User: The target is an EfeO-type cupredoxin-like domain-containing protein from Pseudomonadota.

Target sequence: MLMLFLIATDVVAQTPEFEIEIREHLFYPSELRIPAGQKIKLIIRNLDATPEEFESYELNREKVIVGNSQGIVFIGPLKAGEYPFFGEFNPKTAQGKVIVE

Starting minibinder: NEKELEKEVFRIASKMTLKELKKTAKKLEKDFKKLNKVITEEFDKYPDILANPEDDTPEAKEVFRIWRILLSMQRVFKIMFMVFYGLIEERQ

Predicted structure:
């Protein structure tokens, strides 16, 4: 009985995955909402042929993703708030934020 | 110094043709992917050491020394990509 409950809780407790696409030097979505207090797996797919970056001072993350590839960034657990990010290869367009709630 | 490195990379890349810039950028991307694979393999070997930067045993110090070198190489590739792809975009 206890082992079945432990197995059931393990199946439910997965690291949530969220996707961001990069295309035409923009992030999609540019505002990503995630739950507070959890570790998050962020999958970043670069559909452009040129390199881009996911960079955030507040998340303490910096990752270059070459063209036509993807990268994985783990973030959190985070407190509720807004966490801006940008791509330094195209800083005027490649902007967004993670909204933690 | 990253600023001096950027200037030197720009000086070298500025002398290249558009065809040479594109060819070199493709090679740089291939080498960068190899570097990222090495970084992943090092992290998989020493996850507990790399999670504890205050560990000052001789083994941990050597692991962090190698780790910092690998991360600094990623920064060098970022600078090269910014220069090369900046020039490629400018000349197209």
């Amino acid at each position: 009985m206890l082992m079945l409950f432990l197995i059931a809780t393990d199946v439910v407790a997965q690291t949530p995955e969220f996707e961001i696409e990069i295309r035409e030097h923009l992030f999609y979505p540019s505002e990503l909402r995630i739950p507070a207090g959890q570790k998050i797996k962020l999958i970043i797919r670069n559909l452009d042929a040129t390199p881009e970056e996911f960079e955030s001072y507040e998340l303490n993350r910096e990752k270059v993703i070459v063209g036509n590839s993807q990268g994985i960034v783990f973030i959190g657990p985070l407190k509720a708030g807004e966490y801006p990010f940008f791509g330094e290869f195209n800083p005027k367009t490649a902007q967004g934020k993670v909204i933690v709630e | 110094n990253e600023k001096e490195l950027e200037k030197e990379v720009f000086r070298i890349a500025s002398k290249m043709t558009l065809k040479e810039l594109k060819k070199t950028a493709k090679k740089l991307e291939k080498d960068f992917k190899k570097l990222n694979k090495v970084i992943t393999e090092e992290f998989d070997k020493y996850p507990d050491i790399l999670a504890n930067p205050e560990d000052d045993t001789p083994e941990a110090k050597e692991v962090f020394r190698i780790w910092r070198i690998l991360l600094s190489m990623q920064r060098v590739f970022k600078i090269m990509f910014m220069v090369f792809y900046g020039l490629i975009e400018e000349r197209q």

All structures and binding effects here are computed predictions, not measurements.

Which direction does affinity for the target move with M82Y in the binder?

Model: Sharply downward, by prediction. M82, on helix 3, rests against target E88 and F89. With tyrosine, no reliable bound arrangement emerges, perhaps because a rigid ring cannot fit where flexible methionine does.

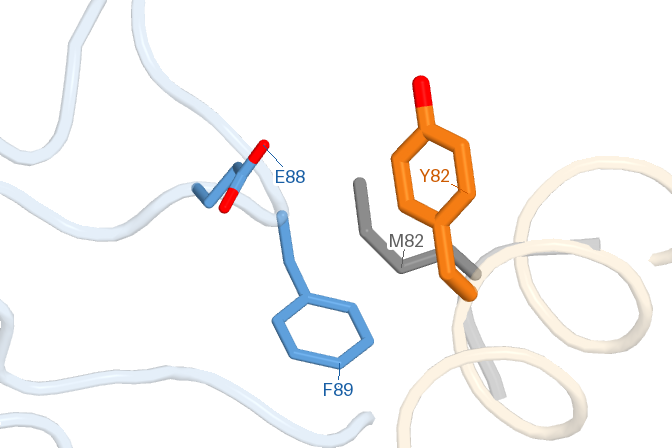
M82Y beside target E88 and F89, with the old side chain gray, the new one orange and target residues blue. These views use one predicted model apiece and draw its polar contacts as dashes; the text counts only contacts that most of the models share.

User: Does the F81Y variant gain or lose affinity compared with the parent sequence, the best design so far?

Model: It loses much of its predicted affinity. F81, on helix 3, meets target V64, V66 and F89, while the variant has no dependable placement. The added hydroxyl may be costly to bury in this hydrophobic patch.

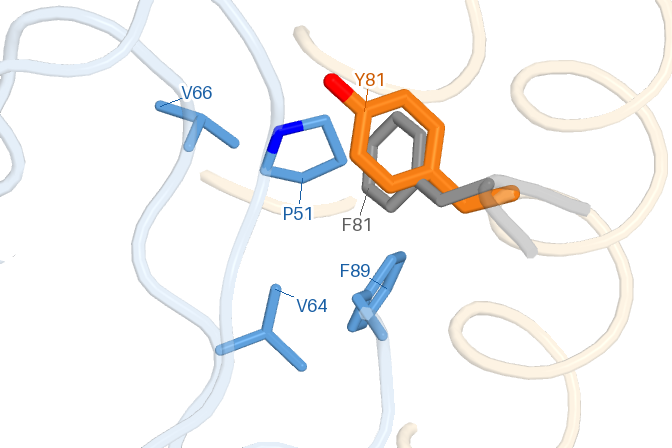
F81Y with target P51, V64, V66 and F89.

User: Gain, loss or no change from F32D?

Model: A large predicted loss. F32, on helix 2, covers target V64 and V66. Aspartate leaves the complex uncertain, plausibly because a short, charged group makes a poor partner for valines.

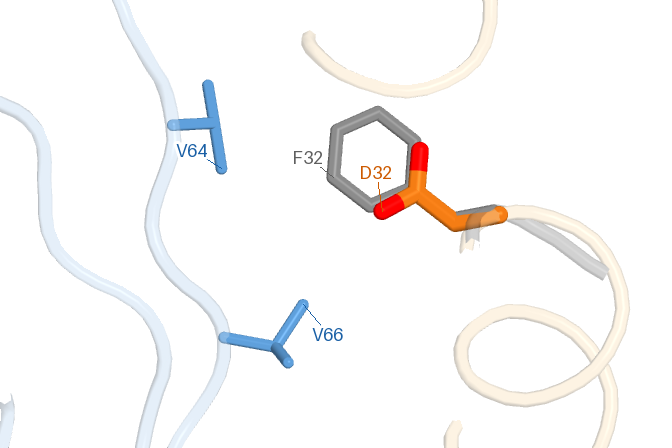
F32D beside target V64 and V66.

User: How would N36S change the interaction with the target?

Model: It is expected to strengthen it greatly. N36, on helix 2, has no consistent partner, whereas serine hydrogen-bonds to target K63, including through a backbone contact. Binder T40 also gains a hydrogen bond to that lysine and packing against target I72, and binder F43 reaches target R61. The smaller side chain may let the helix settle closer. This variant becomes the parent sequence.

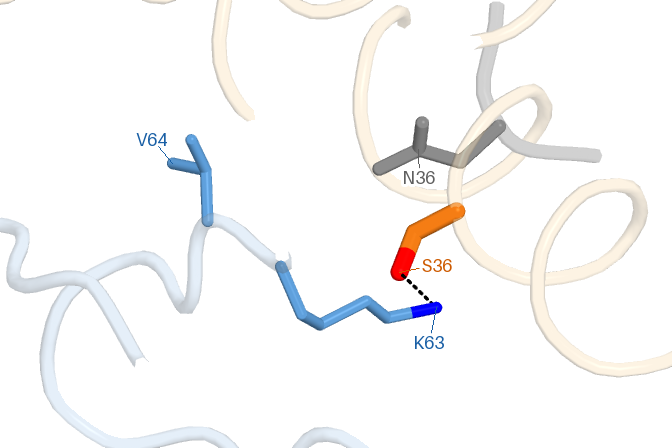
N36S with target K63 and V64.

User: What is your best estimate of whether E29V strengthens, weakens or preserves binding?

Model: Preserves it, by this prediction. Either side chain on helix 2 leans on target V66, suggesting the charge is dispensable. Binder W67 picks up target N60, while binder Y85 loses target T50. The parent sequence keeps E29.

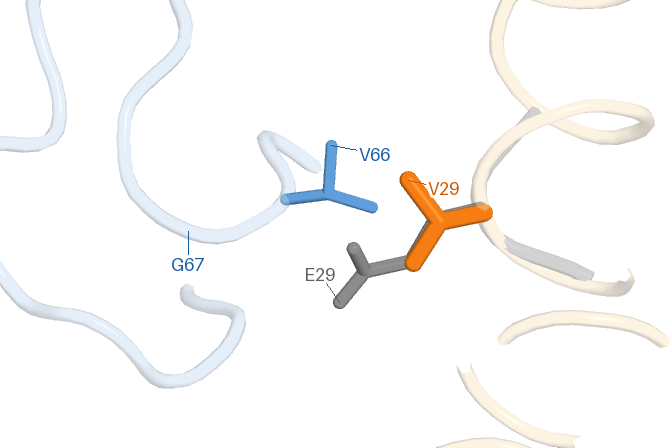
E29V near target V66 and G67.

User: Which way does affinity move with E29P?

Model: Far downward in the model. E29 touches target V66, but the proline variant cannot be placed reliably. Since valine is tolerated, the likely cause is proline distorting helix 2.

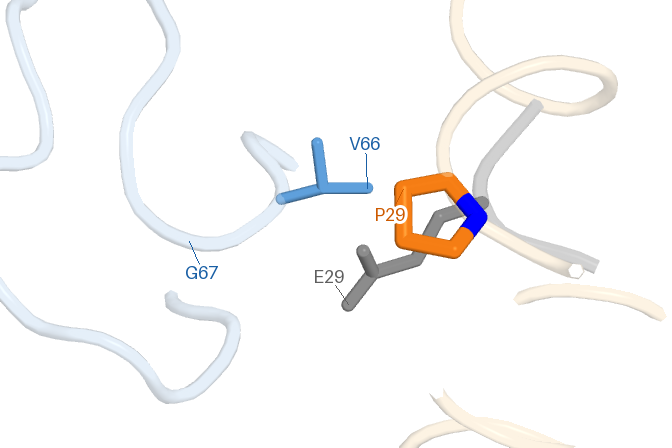
E29P near target V66 and G67.

User: Explain whether F81I gains or loses affinity compared with the parent sequence.

Model: It is predicted to lose heavily. The parent's F81 spans target P51, V64, V66 and F89, and isoleucine yields no convincing complex. Together with F81Y, this suggests the site needs a side chain both flat and nonpolar.

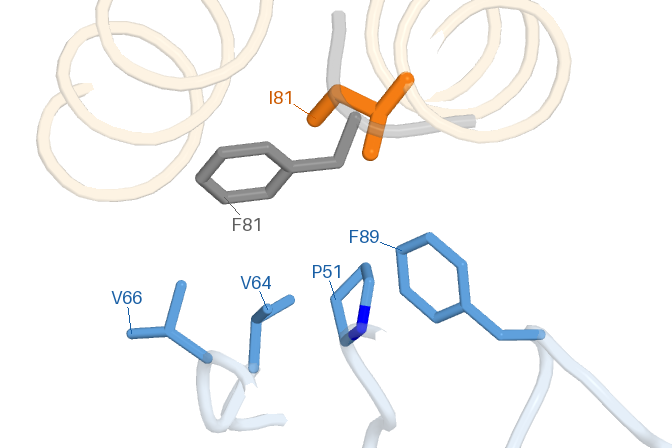
F81I among target P51, V64, V66 and F89.

User: Gain, loss or no change from K78H?

Model: A large computed loss. K78, on helix 3, forms salt bridges with target E53, E55, E62 and E88. Histidine leaves the binding mode unresolved, probably because it is too short and too weakly charged for this acidic cluster.

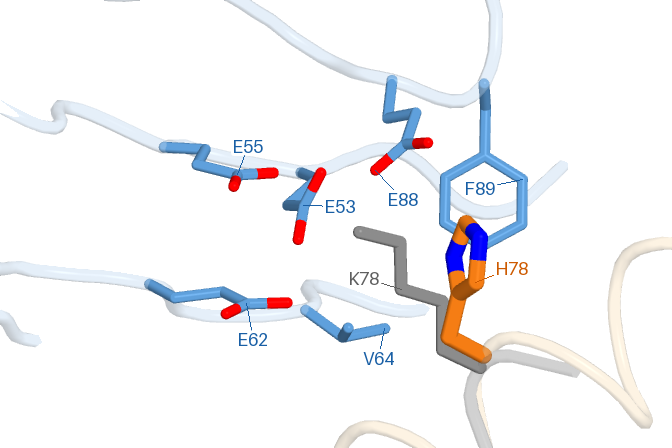
K78H with target E53, E55, E62, V64, E88 and F89.

User: How would L50M affect the interaction?

Model: The model has it weakening greatly. Neither residue at this helix 2 position holds a steady target contact, yet the binder shifts, and its S36 and T40 lose their hydrogen bonds to target K63. Those losses may account for the drop, but the contacts do not explain the shift.

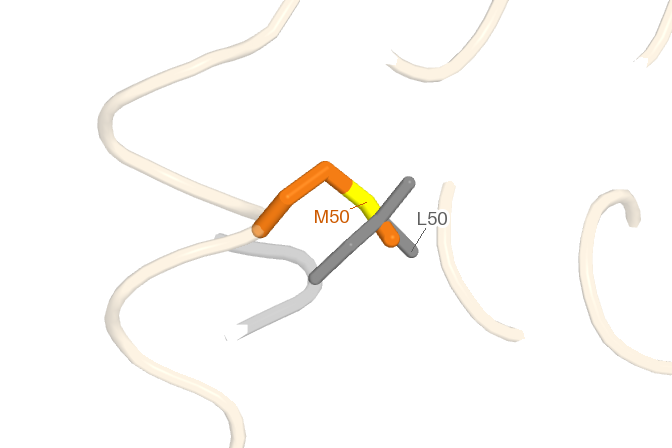
L50M, with no target residue close enough to be drawn.

User: Would you estimate that S36E strengthens, weakens or preserves binding?

Model: Weakens it, by prediction. Glutamate trades serine's hydrogen bonds for a salt bridge with target K63. The binder moves, separating its T40 from target K63 and I72, and its F43 from target R61. As with asparagine, a larger side chain seems to prevent a close fit.

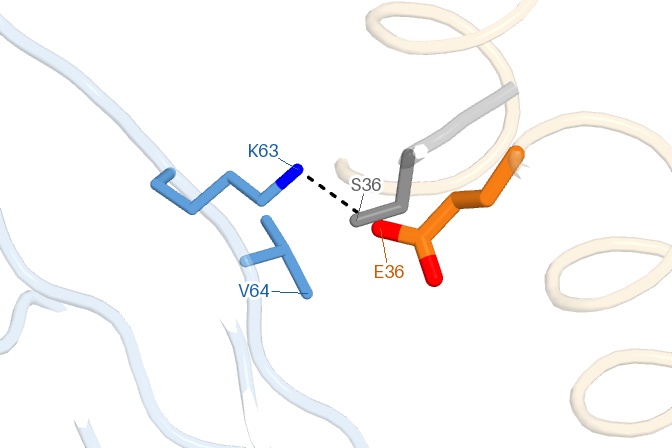
S36E beside target K63 and V64.

User: In which direction does F32N move affinity?

Model: Steeply downward, as computed. Without the ring over target V64 and V66, no trustworthy complex forms in the model. Neutral asparagine fares like aspartate, pointing to lost hydrophobic bulk rather than charge alone.

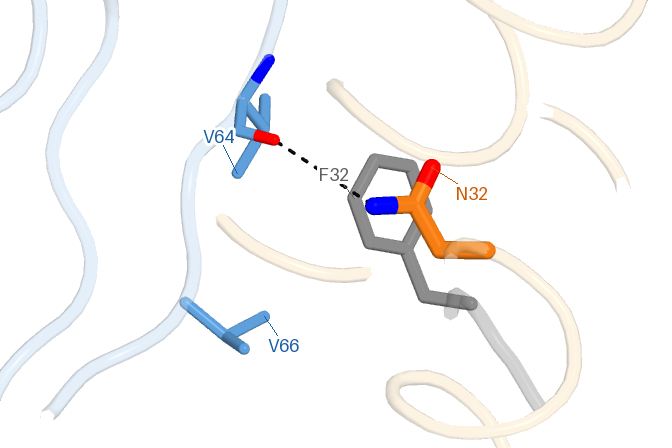
F32N beside target V64 and V66.

User: Does the I39Q variant gain or lose affinity against the parent sequence?

Model: It gains predicted affinity. Both residues on helix 2 only graze target K63, and binder F43 loses its contact with target R61, so the contacts offer no clear reason. I39Q joins N36S in the parent sequence.

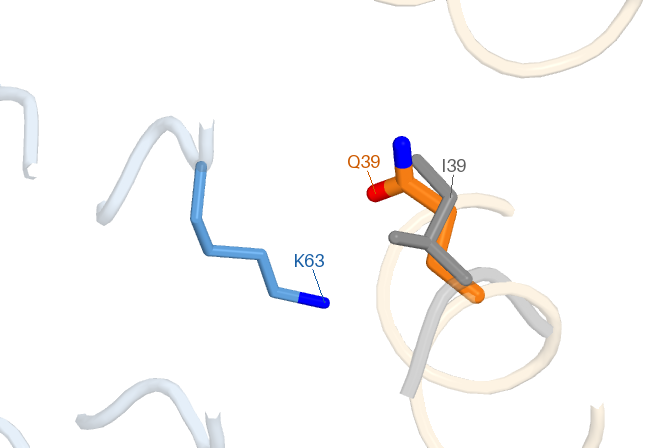
I39Q near target K63.

User: Gain, loss or no change from Y85V?

Model: A large modelled loss. Y85, on helix 3, lies against target loop residues T50 and P51. Valine probably cannot reach that far, and the variant's placement becomes uncertain.

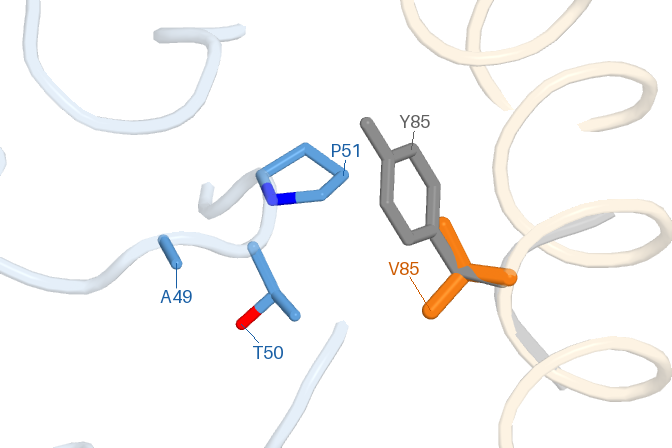
Y85V with target A49, T50 and P51.

User: How would Q39M change the interaction?

Model: It likely wouldn't, according to the prediction. Methionine, like glutamine, just brushes target K63, suggesting that an amide is not essential here. The parent sequence retains Q39.

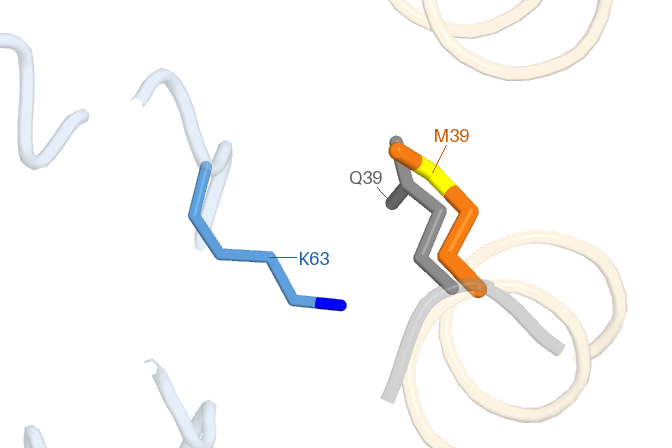
Q39M near target K63.

User: Could you estimate whether P47F strengthens, weakens or preserves binding?

Model: Strengthens it, by the computed estimate. P47, on helix 2, contacts target K39, I75 and G76. Phenylalanine keeps these and adds target F74 and P77. Binder F43 also regains target R61, and binder D44 forms a salt bridge with target K39. The ring's broader surface probably helps, and removing proline may relax the helix. This change is carried forward.

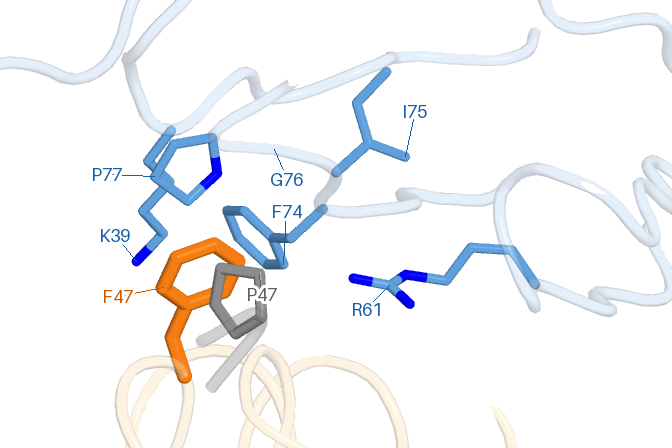
P47F with target K39, R61, F74, I75, G76 and P77.

User: Which direction does affinity move with K78R?

Model: Nowhere much; predicted affinity stays put. Arginine keeps the salt bridges to target E53 and E62 and the packing against V64 and F89, but gives up the bridges to E55 and E88. Binder L71 replaces binder R75 in packing against target E62, and binder Q39 loses a hydrogen bond to target K63. Set beside K78H, this suggests that a long, positive side chain is what matters. K78 stays.

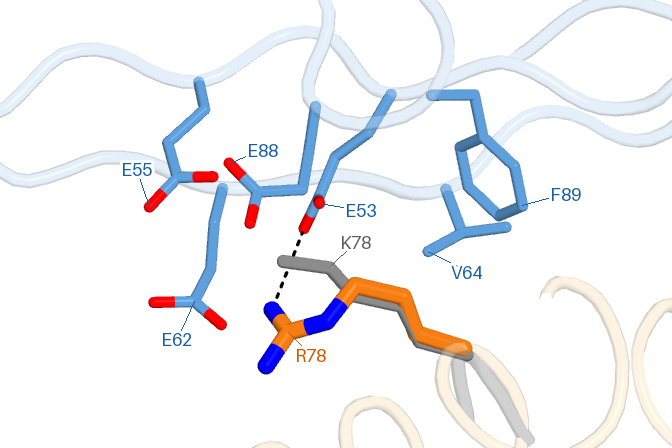
K78R with target E53, E55, E62, V64, E88 and F89.

User: Which variant ranks best overall?

Model: N36S/I39Q/P47F, which has a confidently modelled interface and is predicted to bind far better than the start.

Its sequence: NEKELEKEVFRIASKMTLKELKKTAKKLEKDFKKLSKVQTEEFDKYFDILANPEDDTPEAKEVFRIWRILLSMQRVFKIMFMVFYGLIEERQ

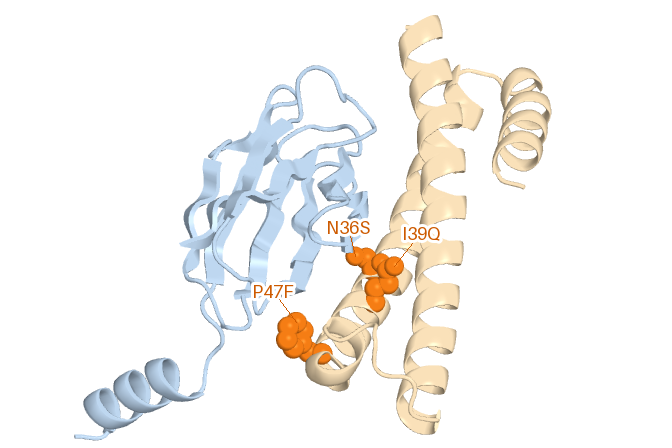
The whole final complex, with the target pale blue, the binder pale orange and the N36S/I39Q/P47F side chains as orange spheres.

User: What does this target want from a binder?

Model: The predictions favor phenylalanine at binder positions 32 and 81 over target V64 and V66, flexible methionine at 82 against target E88 and F89, and tyrosine at 85 reaching target T50 and P51. Binder position 78 calls for lysine or arginine facing the target's glutamate cluster, with binder R75 also pairing with target E62.

Along helix 2, they favor a small serine at 36, which joins binder T40 in hydrogen-bonding to target K63, glutamine or methionine at 39, and phenylalanine at 47 against the target stretch from F74 to P77.

They argue against proline at binder position 29, short polar residues at 32, asparagine or glutamate at 36, histidine at 78, tyrosine or isoleucine at 81, tyrosine at 82 and valine at 85. They also favor leucine over methionine at 50, even though neither steadily touches the target.